# Side-chain substitutions in a minibinder against a DUF3768 domain protein

An exposed strand poses a double problem for a binder: its backbone needs hydrogen-bond partners in the proper register, while the side chains around it need a surface of matching shape and polarity. The site on this target, a DUF3768 domain-containing protein from Alphaproteobacteria, set such a strand among methionines, aromatic rings and charged groups.

Target sequence: METQGRADPQARIRQLNDQFRKLGIGNGSTMITPGIMEKGHVFMMAALLAVRTFNDFTNGNDPYGEHDFGAFTMGGERLFFKLDYYDHSLQAHSPNAADAAVTHRVLTIMLASEY

Starting binder, 66 residues: MNFNIMLAIPRKIGENKYLFALSPDGKLFAFEAKDIKDSDSKPVPLSNFSEEEIKEVREELKKYLQ

Computed backbone of the complex, before any changes:
């Protein structure tokens, strides 16, 4: 565990998370929940853009600097996004979230009311 | 912009919450969702659910997929 710190794995995880969230770069999928879809295509596209452009990370809401969770208000709704890290088969957690070659990222976007 | 979008439905089965997602090629995945905001959403094998539970999930997903 300790040797991974030489490459600052939190910074690498942040870089990979940002590449996928903002640019769609890397191996991953986006999960959308019915609350988003039921608002219609215009709302869904706006939500996707808002997640892509989100930058309100602070020490309070992002204490490890991974950019793996965010919350915002849009169109009178409170939304969340989060990133999870799995193996390529989606059967287990990723062996190493800082290693893009062994990781499938899943970005989930949902309404706060759906939790 | 978005390359692979999956519909994911939250569902309570027993005392536990799950998130079920359907890939574009028709594969169903399940994740334990004790706290959806938690980055610890654990994958769950579909064999943990009855055939009836899986059928109900697929029927609900079908409403959104046409």
């Amino acid at each position: 565990m300790e040797t991974q710190g030489r490459a600052d794995p939190q910074a690498r995880i942040r870089q990979l998370n940002d590449q996928f969230r903002k640019l769609g770069i890397g191996n991953g999928s986006t999960m959308i929940t019915p609350g988003i879809m039921e608002k219609g295509h215009v709302f869904m596209m706006a939500a996707l853009l808002a997640v892509r452009t989100f930058n309100d990370f602070t020490n309070g809401n992002d204490p490890y600097g991974e950019h793996d969770f965010g919350a915002f208000t849009m169109g009178g709704e409170r939304l969340f996004f989060k990133l999870d890290y799995y193996d390529h088969s989606l059967q287990a957690h990723s062996p190493n979230a800082a290693d893009a070659a062994v990781t499938h990222r899943v970005l989930t976007i949902m309404l706060a009311s759906e939790y | 912009m978005n390359f692979n979008i999956m519909l994911a439905i939250p569902r309570k089965i027993g005392e536990n919450k799950y998130l079920f997602a359907l890939s574009p090629d028709g594969k169903l995945f399940a994740f334990e969702a004790k706290d959806i905001k938690d980055s610890d959403s654990k994958p769950v094998p579909l064999s943990n659910f009855s055939e009836e539970e899986i059928k109900e999930v697929r029927e609900e997903l079908k409403k959104y997929l046409q």

All structures and outcomes here were computed rather than measured, with each effect judged by comparing predicted interfaces.

At the start, binder Asn4, Met6 and Ala8 paired with the backbone of target Thr30 and Ile32. Binder Phe29 and Phe31 lay against target Leu90, Met31 and Tyr86, and the binder loop from Lys34 to Pro43 ran past target Tyr115, Lys82 and Tyr86. Each design was made from, and compared with, the best one so far, called the template.

1. With Phe29 to Ser and Ile36 to Glu, the binder was expected to bind far less tightly. In the template, Phe29 had rested on target Leu90 and Ile36 on target Tyr115, whereas the variant could not be placed reliably. Trading two hydrophobic contacts for a small hydroxyl and a charge was a plausible cause, although their shares could not be separated. The starting design remained the template.

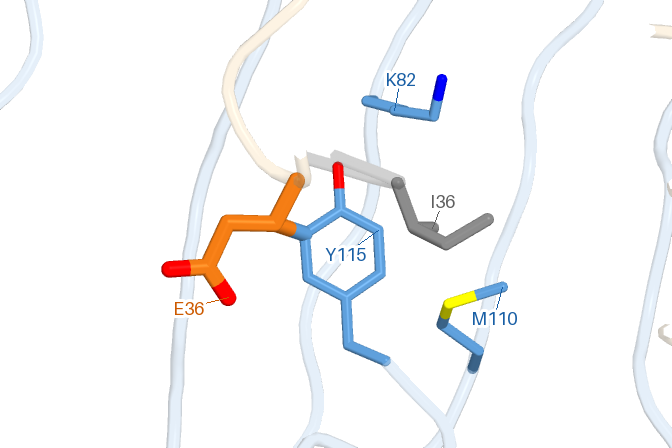
Binder Ile36 to Glu, with the old side chain in gray, the new one in orange, and target Lys82, Met110 and Tyr115 in blue. Throughout, dashed lines are the polar contacts of just the one model drawn; the discussion ignores those that don't recur across predictions.

2. Met6 to Leu was a probable impairment on this target. Leucine kept the backbone hydrogen bonds to target Thr30 and Ile32 but lost the packing against target Met31, perhaps because its shorter, branched side chain fitted differently in this template. New contacts from binder Leu7 to target Thr33 and binder Ile36 to target Lys82 apparently did not compensate, and the substitution was dropped.

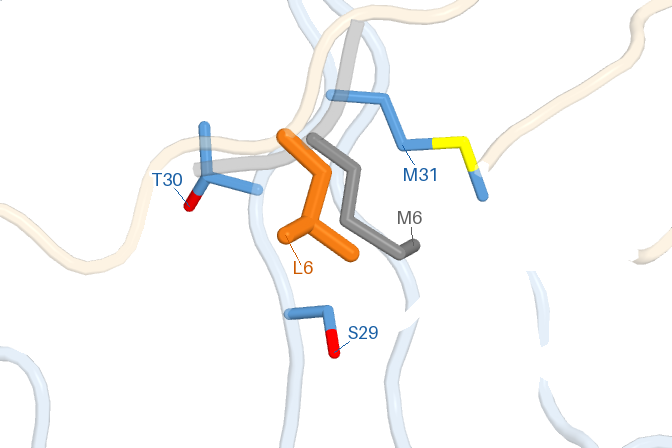
Binder Met6 to Leu beside target Ser29, Thr30 and Met31.

3. For the variant with Asn4 to His and Ser41 to Gln, predicted affinity declined. His4 preserved the backbone pairing with target Thr30 and added contact with target Ser29. Gln41 gave up serine's hydrogen bond to target Lys82 for an additional one to target Tyr86. That exchange may have been unfavorable, but the histidine could also have been responsible. Neither was kept.

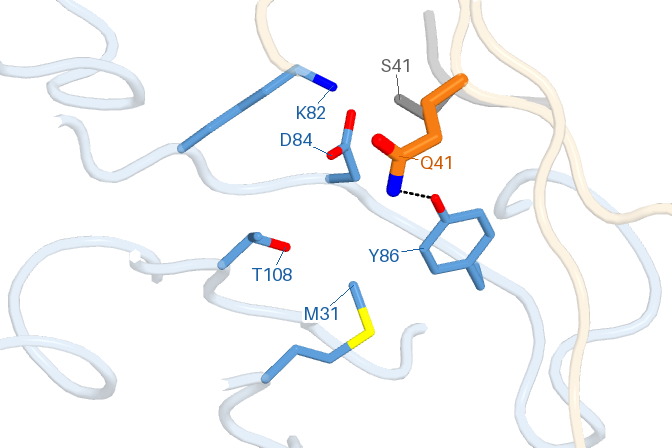
Binder Ser41 to Gln near target Lys82, Asp84 and Tyr86.

4. The modelled interface for Phe29 to Leu with Ala33 to Ser was likely better than the template's. Leu29 still met target Leu90, so that contact needed no aromatic ring. Ser33 only grazed target Tyr115, as alanine had, and now brushed target Lys82 too. Binder Ile36 gained packing against target Phe69 and Lys82, while binder Ser41 lost its backbone hydrogen bond to target Tyr86. The benefit may have come from the loop resettling, and both substitutions entered the template.

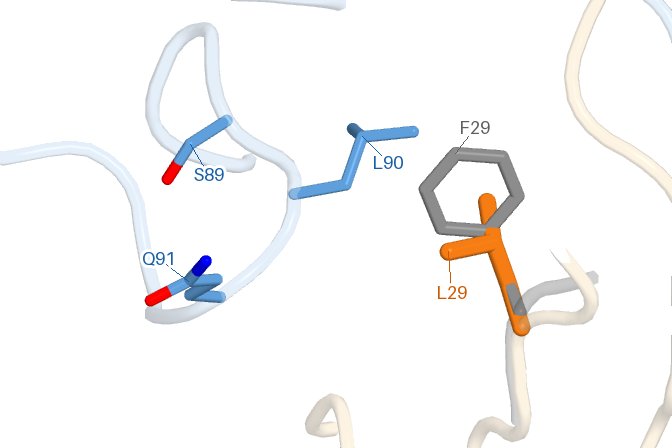
Binder Phe29 to Leu alongside target Ser89, Leu90 and Gln91.

5. With Ser41 to Trp, the binder was expected to bind more tightly. Serine had hydrogen-bonded to target Lys82 and Asp84. Tryptophan instead spread across target Phe80, Lys82, Asp84 and Tyr115 and made a backbone hydrogen bond to target Tyr86. Binder Ser33 gained a hydrogen bond to target Tyr115, although binder Ile36 and Ser39 lost contacts. An indole can cover aromatic rings and the hydrocarbon stem of a lysine, which probably explained the gain from this single substitution. Trp41 was carried forward.

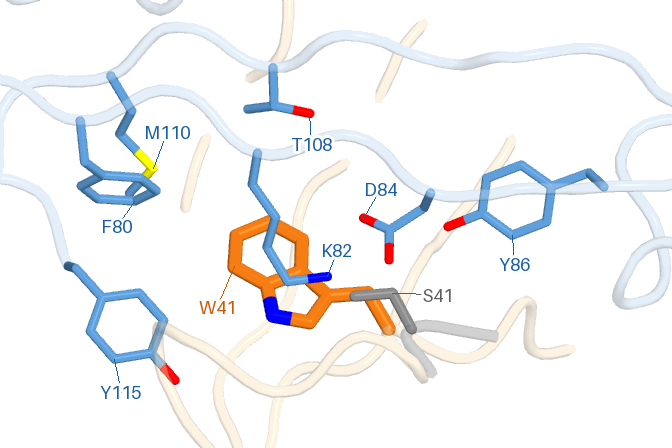
Binder Ser41 to Trp among target Phe80, Lys82, Asp84, Tyr86 and Tyr115.

6. Leu7 to Gln with Leu29 to Phe was a probable wash. Gln7 held on to target Met37 but let go of target Pro34, and Phe29 touched target Leu90 as leucine had. Binder Tyr64 also reached target Met37. Both substituted positions seemed tolerant, unless opposing effects had cancelled, and the template was unchanged.

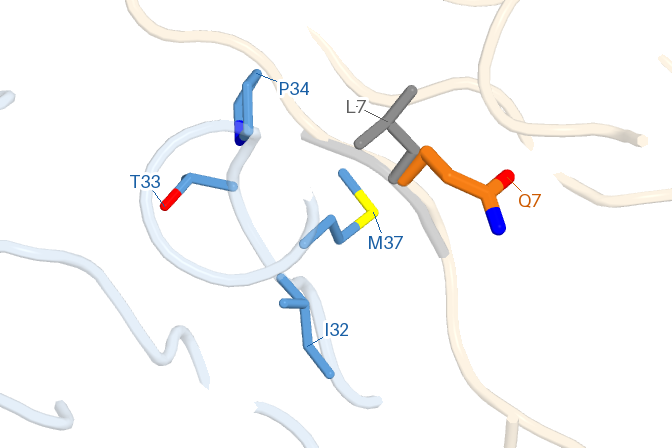
Binder Leu7 to Gln near target Ile32, Thr33, Pro34 and Met37.

7. For the variant with Ala8 to Tyr and Ser39 to Met, predicted affinity fell sharply, and no dependable bound arrangement emerged. Ala8 had sat against target Met31 while pairing with the backbone of target Ile32; Ser39 had only skimmed target Lys82 and Asp84. A bulky ring at position 8 probably crowded the paired strands apart, though it was not tested alone. Both substitutions were discarded.

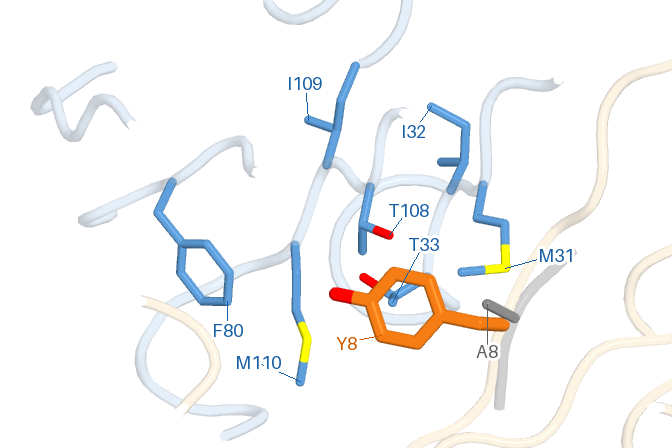
Binder Ala8 to Tyr, laid onto the template's pose, with target Met31, Ile32, Phe80, Thr108 and Met110.

8. The computed interface for Leu7 to Ile with Ile36 to Leu was likely better than the template's. Ile7 retained target Met37 and lost target Pro34. Leu36, like isoleucine, lay against target Phe80 and Tyr115 and made a backbone hydrogen bond to the latter. Other contacts were lost and none gained, so the contacts did not explain the result. Moving a methyl branch may simply have refined the fit. Both substitutions joined the template.

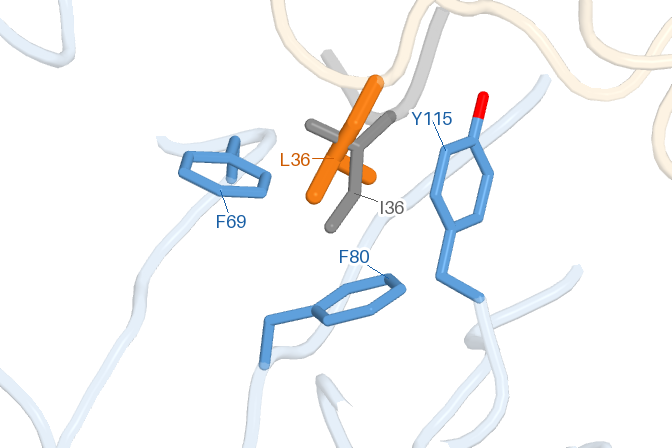
Binder Ile36 to Leu beside target Phe69, Phe80 and Tyr115.

9. With Met6 to Leu and Pro10 to Phe, the binder was expected to bind less tightly. Leu6 kept methionine's contacts this time, including target Met31. Phe10 stayed on target Thr33 and Glu114 but left target Pro34 for Met110 and Tyr115. Meanwhile, binder Leu19 lost target Met110, and binder Ser33 lost both its packing and its hydrogen bond with target Tyr115. The ring may have gained its contacts at its neighbors' expense. The pair was not kept.

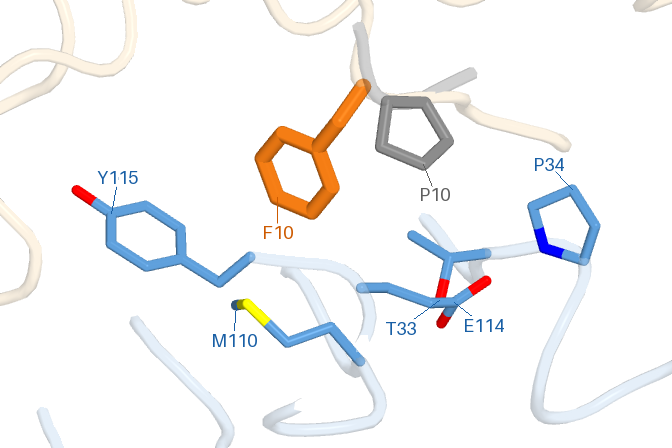
Binder Pro10 to Phe with target Thr33, Pro34, Met110, Glu114 and Tyr115.

10. Ile7 to Pro with Pro10 to Phe probably made no difference on this target. Pro7 maintained the contact with target Met37. Phe10 again reached target Met110 and Tyr115 as binder Leu19 and Ser33 lost their packing there, but the Ser33 hydrogen bond survived. The larger side chain seemed mainly to redistribute contacts, and the template stood.

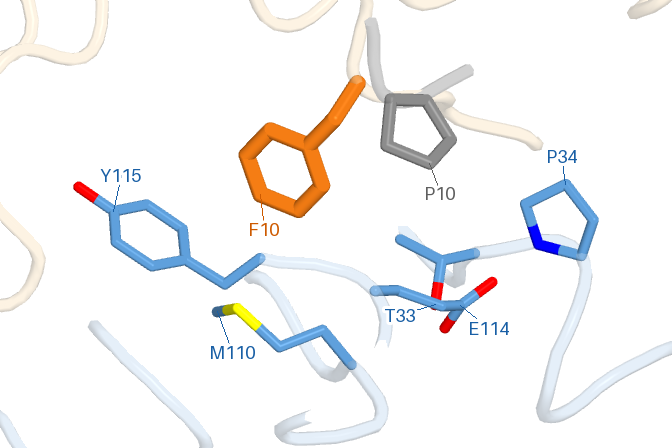
Binder Pro10 to Phe near target Thr33, Pro34, Met110 and Tyr115.

11. For the variant with Pro10 to Phe and Glu15 to Asp, predicted affinity held steady. Neither acid at position 15 had a lasting target contact, making this a clearer view of Phe10. The ring once more took over target Met110 from binder Leu19, while binder Ser33 kept its hold on target Tyr115. Phenylalanine apparently offered no net advantage over proline, and neither substitution was adopted.

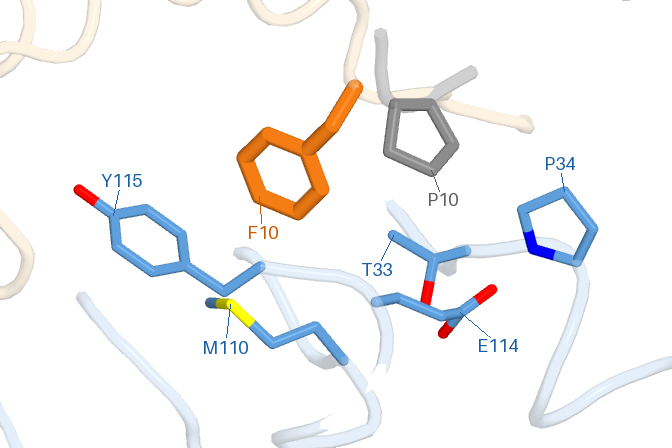
Binder Pro10 to Phe beside target Thr33, Met110, Glu114 and Tyr115.

12. The modelled interface for Met6 to Leu with Leu65 to Ile was likely equal to the template's. Leu6 preserved the strand pairing and the contact with target Met31, and also touched target Ser29. Position 65, in the binder's helix, had no stable target partner with either side chain. Target Lys82 gained packing from binder Trp41 but lost its salt bridge with binder Asp40, possibly an even trade. The template was retained.

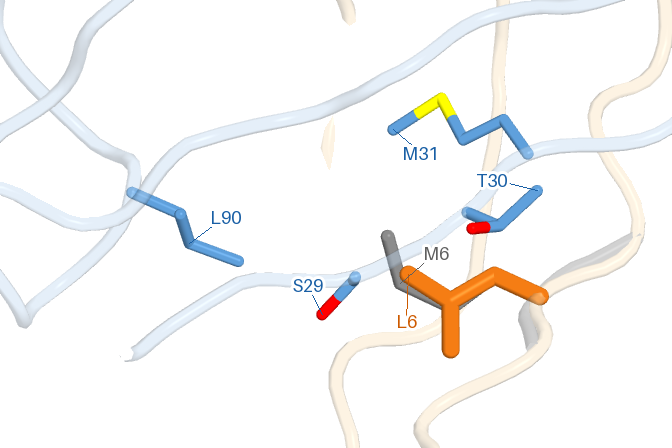
Binder Met6 to Leu with target Ser29, Thr30, Met31 and Leu90.

13. With Ile7 to Pro and Ile13 to Tyr, the binder was expected to bind about as tightly. Pro7 still met target Met37, and position 13 engaged the target neither before nor after. Proline lacks a backbone NH, but the strand pairing ran through binder residues 4, 6 and 8, which may explain its acceptance here. Binder Asn4 gained a hydrogen bond to target Gly28, while binder Glu60 approached the like charge of target Glu38. Neither substitution was carried forward.

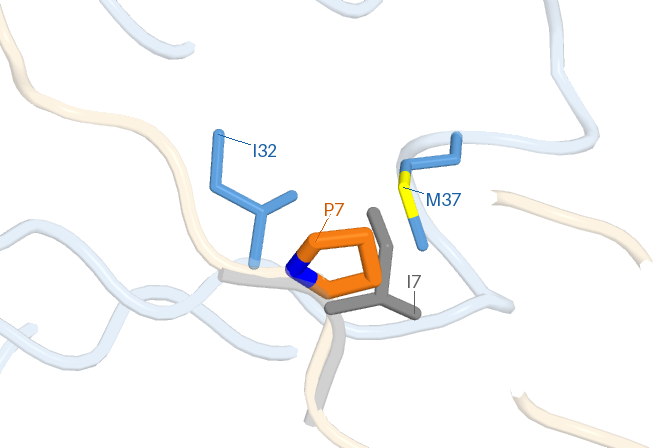
Binder Ile7 to Pro beside target Ile32 and Met37.

14. Glu15 to Asp, made alone, was a probable wash. Shortening this loop side chain preserved its negative charge, and neither version made sustained contact with the target. The template kept glutamate.

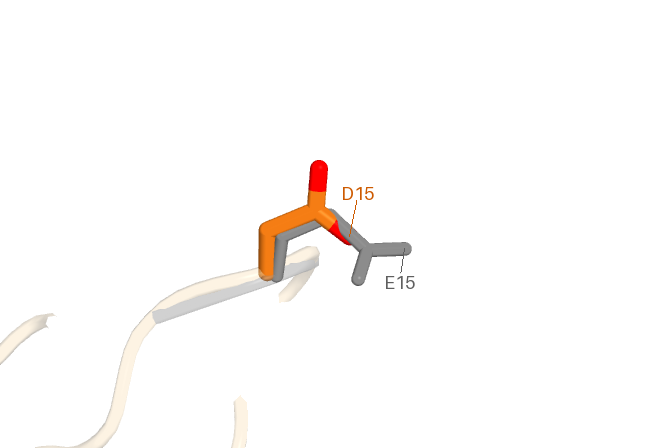
Binder Glu15 to Asp, with no target residue near enough to be drawn.

15. For the Met6 to Leu variant, predicted affinity held steady. Leu6 kept the backbone bonds to target Thr30 and Ile32 and lay against target Ser29 and Met31. In design 2, the same substitution had lost target Met31 and fared worse, suggesting that leucine sufficed only where the surrounding binder let it preserve that contact. Its neutrality here also suggested that the decline in design 9 arose from the combination with Phe10. Met6 stayed in the template.

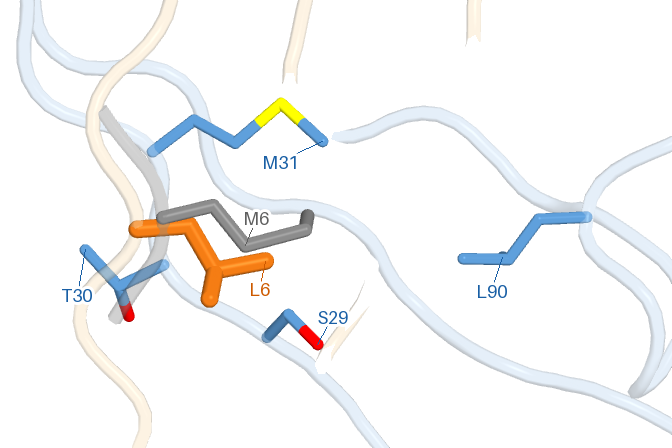
Binder Met6 to Leu near target Ser29, Thr30, Met31 and Leu90.

16. The computed interface for Leu65 to Ile was likely on a par with the template's. Neither isomer settled against the target, and a lost contact between binder Pro10 and target Thr33 carried no evident cost. Leucine was retained.

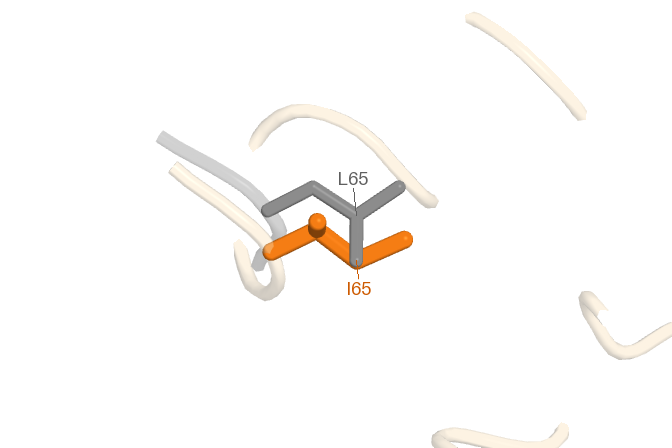
Binder Leu65 to Ile, with no target residue within drawing range.

17. With Asn2 to His and Asp35 to Asn, the binder was expected to bind just as tightly. His2 remained on target Phe20 but lost target Gly24, and Asn35 gave up a backbone hydrogen bond to target Tyr115, leaving only a glancing touch. New packing of binder Lys37 on target Phe69 and binder Asp40 on target Asp84 may have offset these losses. The template did not change.

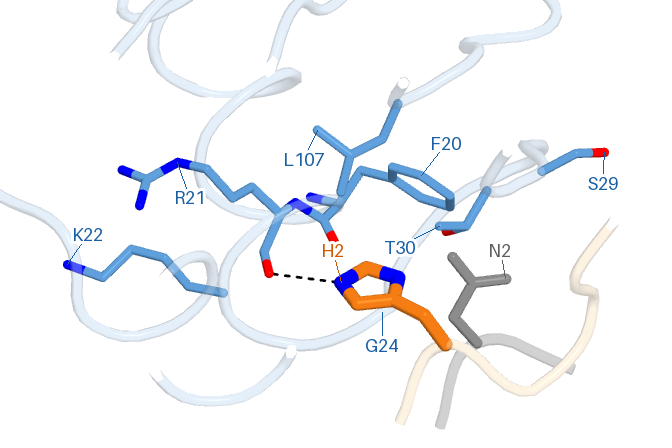
Binder Asn2 to His near target Phe20, Gly24, Ser29 and Thr30.

The best design overall was design 8, which carried Leu7 to Ile, Phe29 to Leu, Ala33 to Ser, Ile36 to Leu and Ser41 to Trp. Its interface was modelled with confidence, and it was predicted to bind far better than the starting design.

Final binder: MNFNIMIAIPRKIGENKYLFALSPDGKLLAFESKDLKDSDWKPVPLSNFSEEEIKEVREELKKYLQ

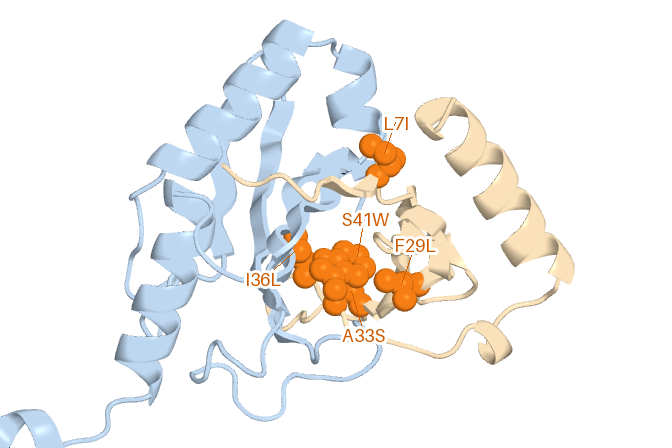
The whole final complex, with the target in pale blue, the binder in pale orange, and side chains that differ from the start as orange spheres.

The predictions favored a binder that paired with the target's strand and covered the hydrophobic surface beside it. Binder positions 4, 6 and 8 supplied the backbone bonds to target Thr30 and Ile32. Position 6 appeared to need a nonpolar side chain that reached target Met31, with methionine the more dependable choice, and position 8 probably needed to stay small. Position 7 met target Met37 with every side chain tried.

Around target Phe80, Asp84 and Tyr115, the predictions favored tryptophan at binder position 41, the only gain traced to a single substitution. Binder Leu36 and Ser33, both against target Tyr115, and binder Leu29, against target Leu90, each arrived in a favorable pair. Binder Phe31 and Pro43 on target Tyr86, and binder Tyr64 on target Pro34 and Glu38, also formed part of the interface but were never varied.

The combinations to avoid were polar residues at binder positions 29 and 36, bulky ones at 8 and 39, and, less severely, His4 with Gln41 or Leu6 with Phe10. Substitutions at binder positions 13, 15 and 65, outside the interface, brought no predicted benefit.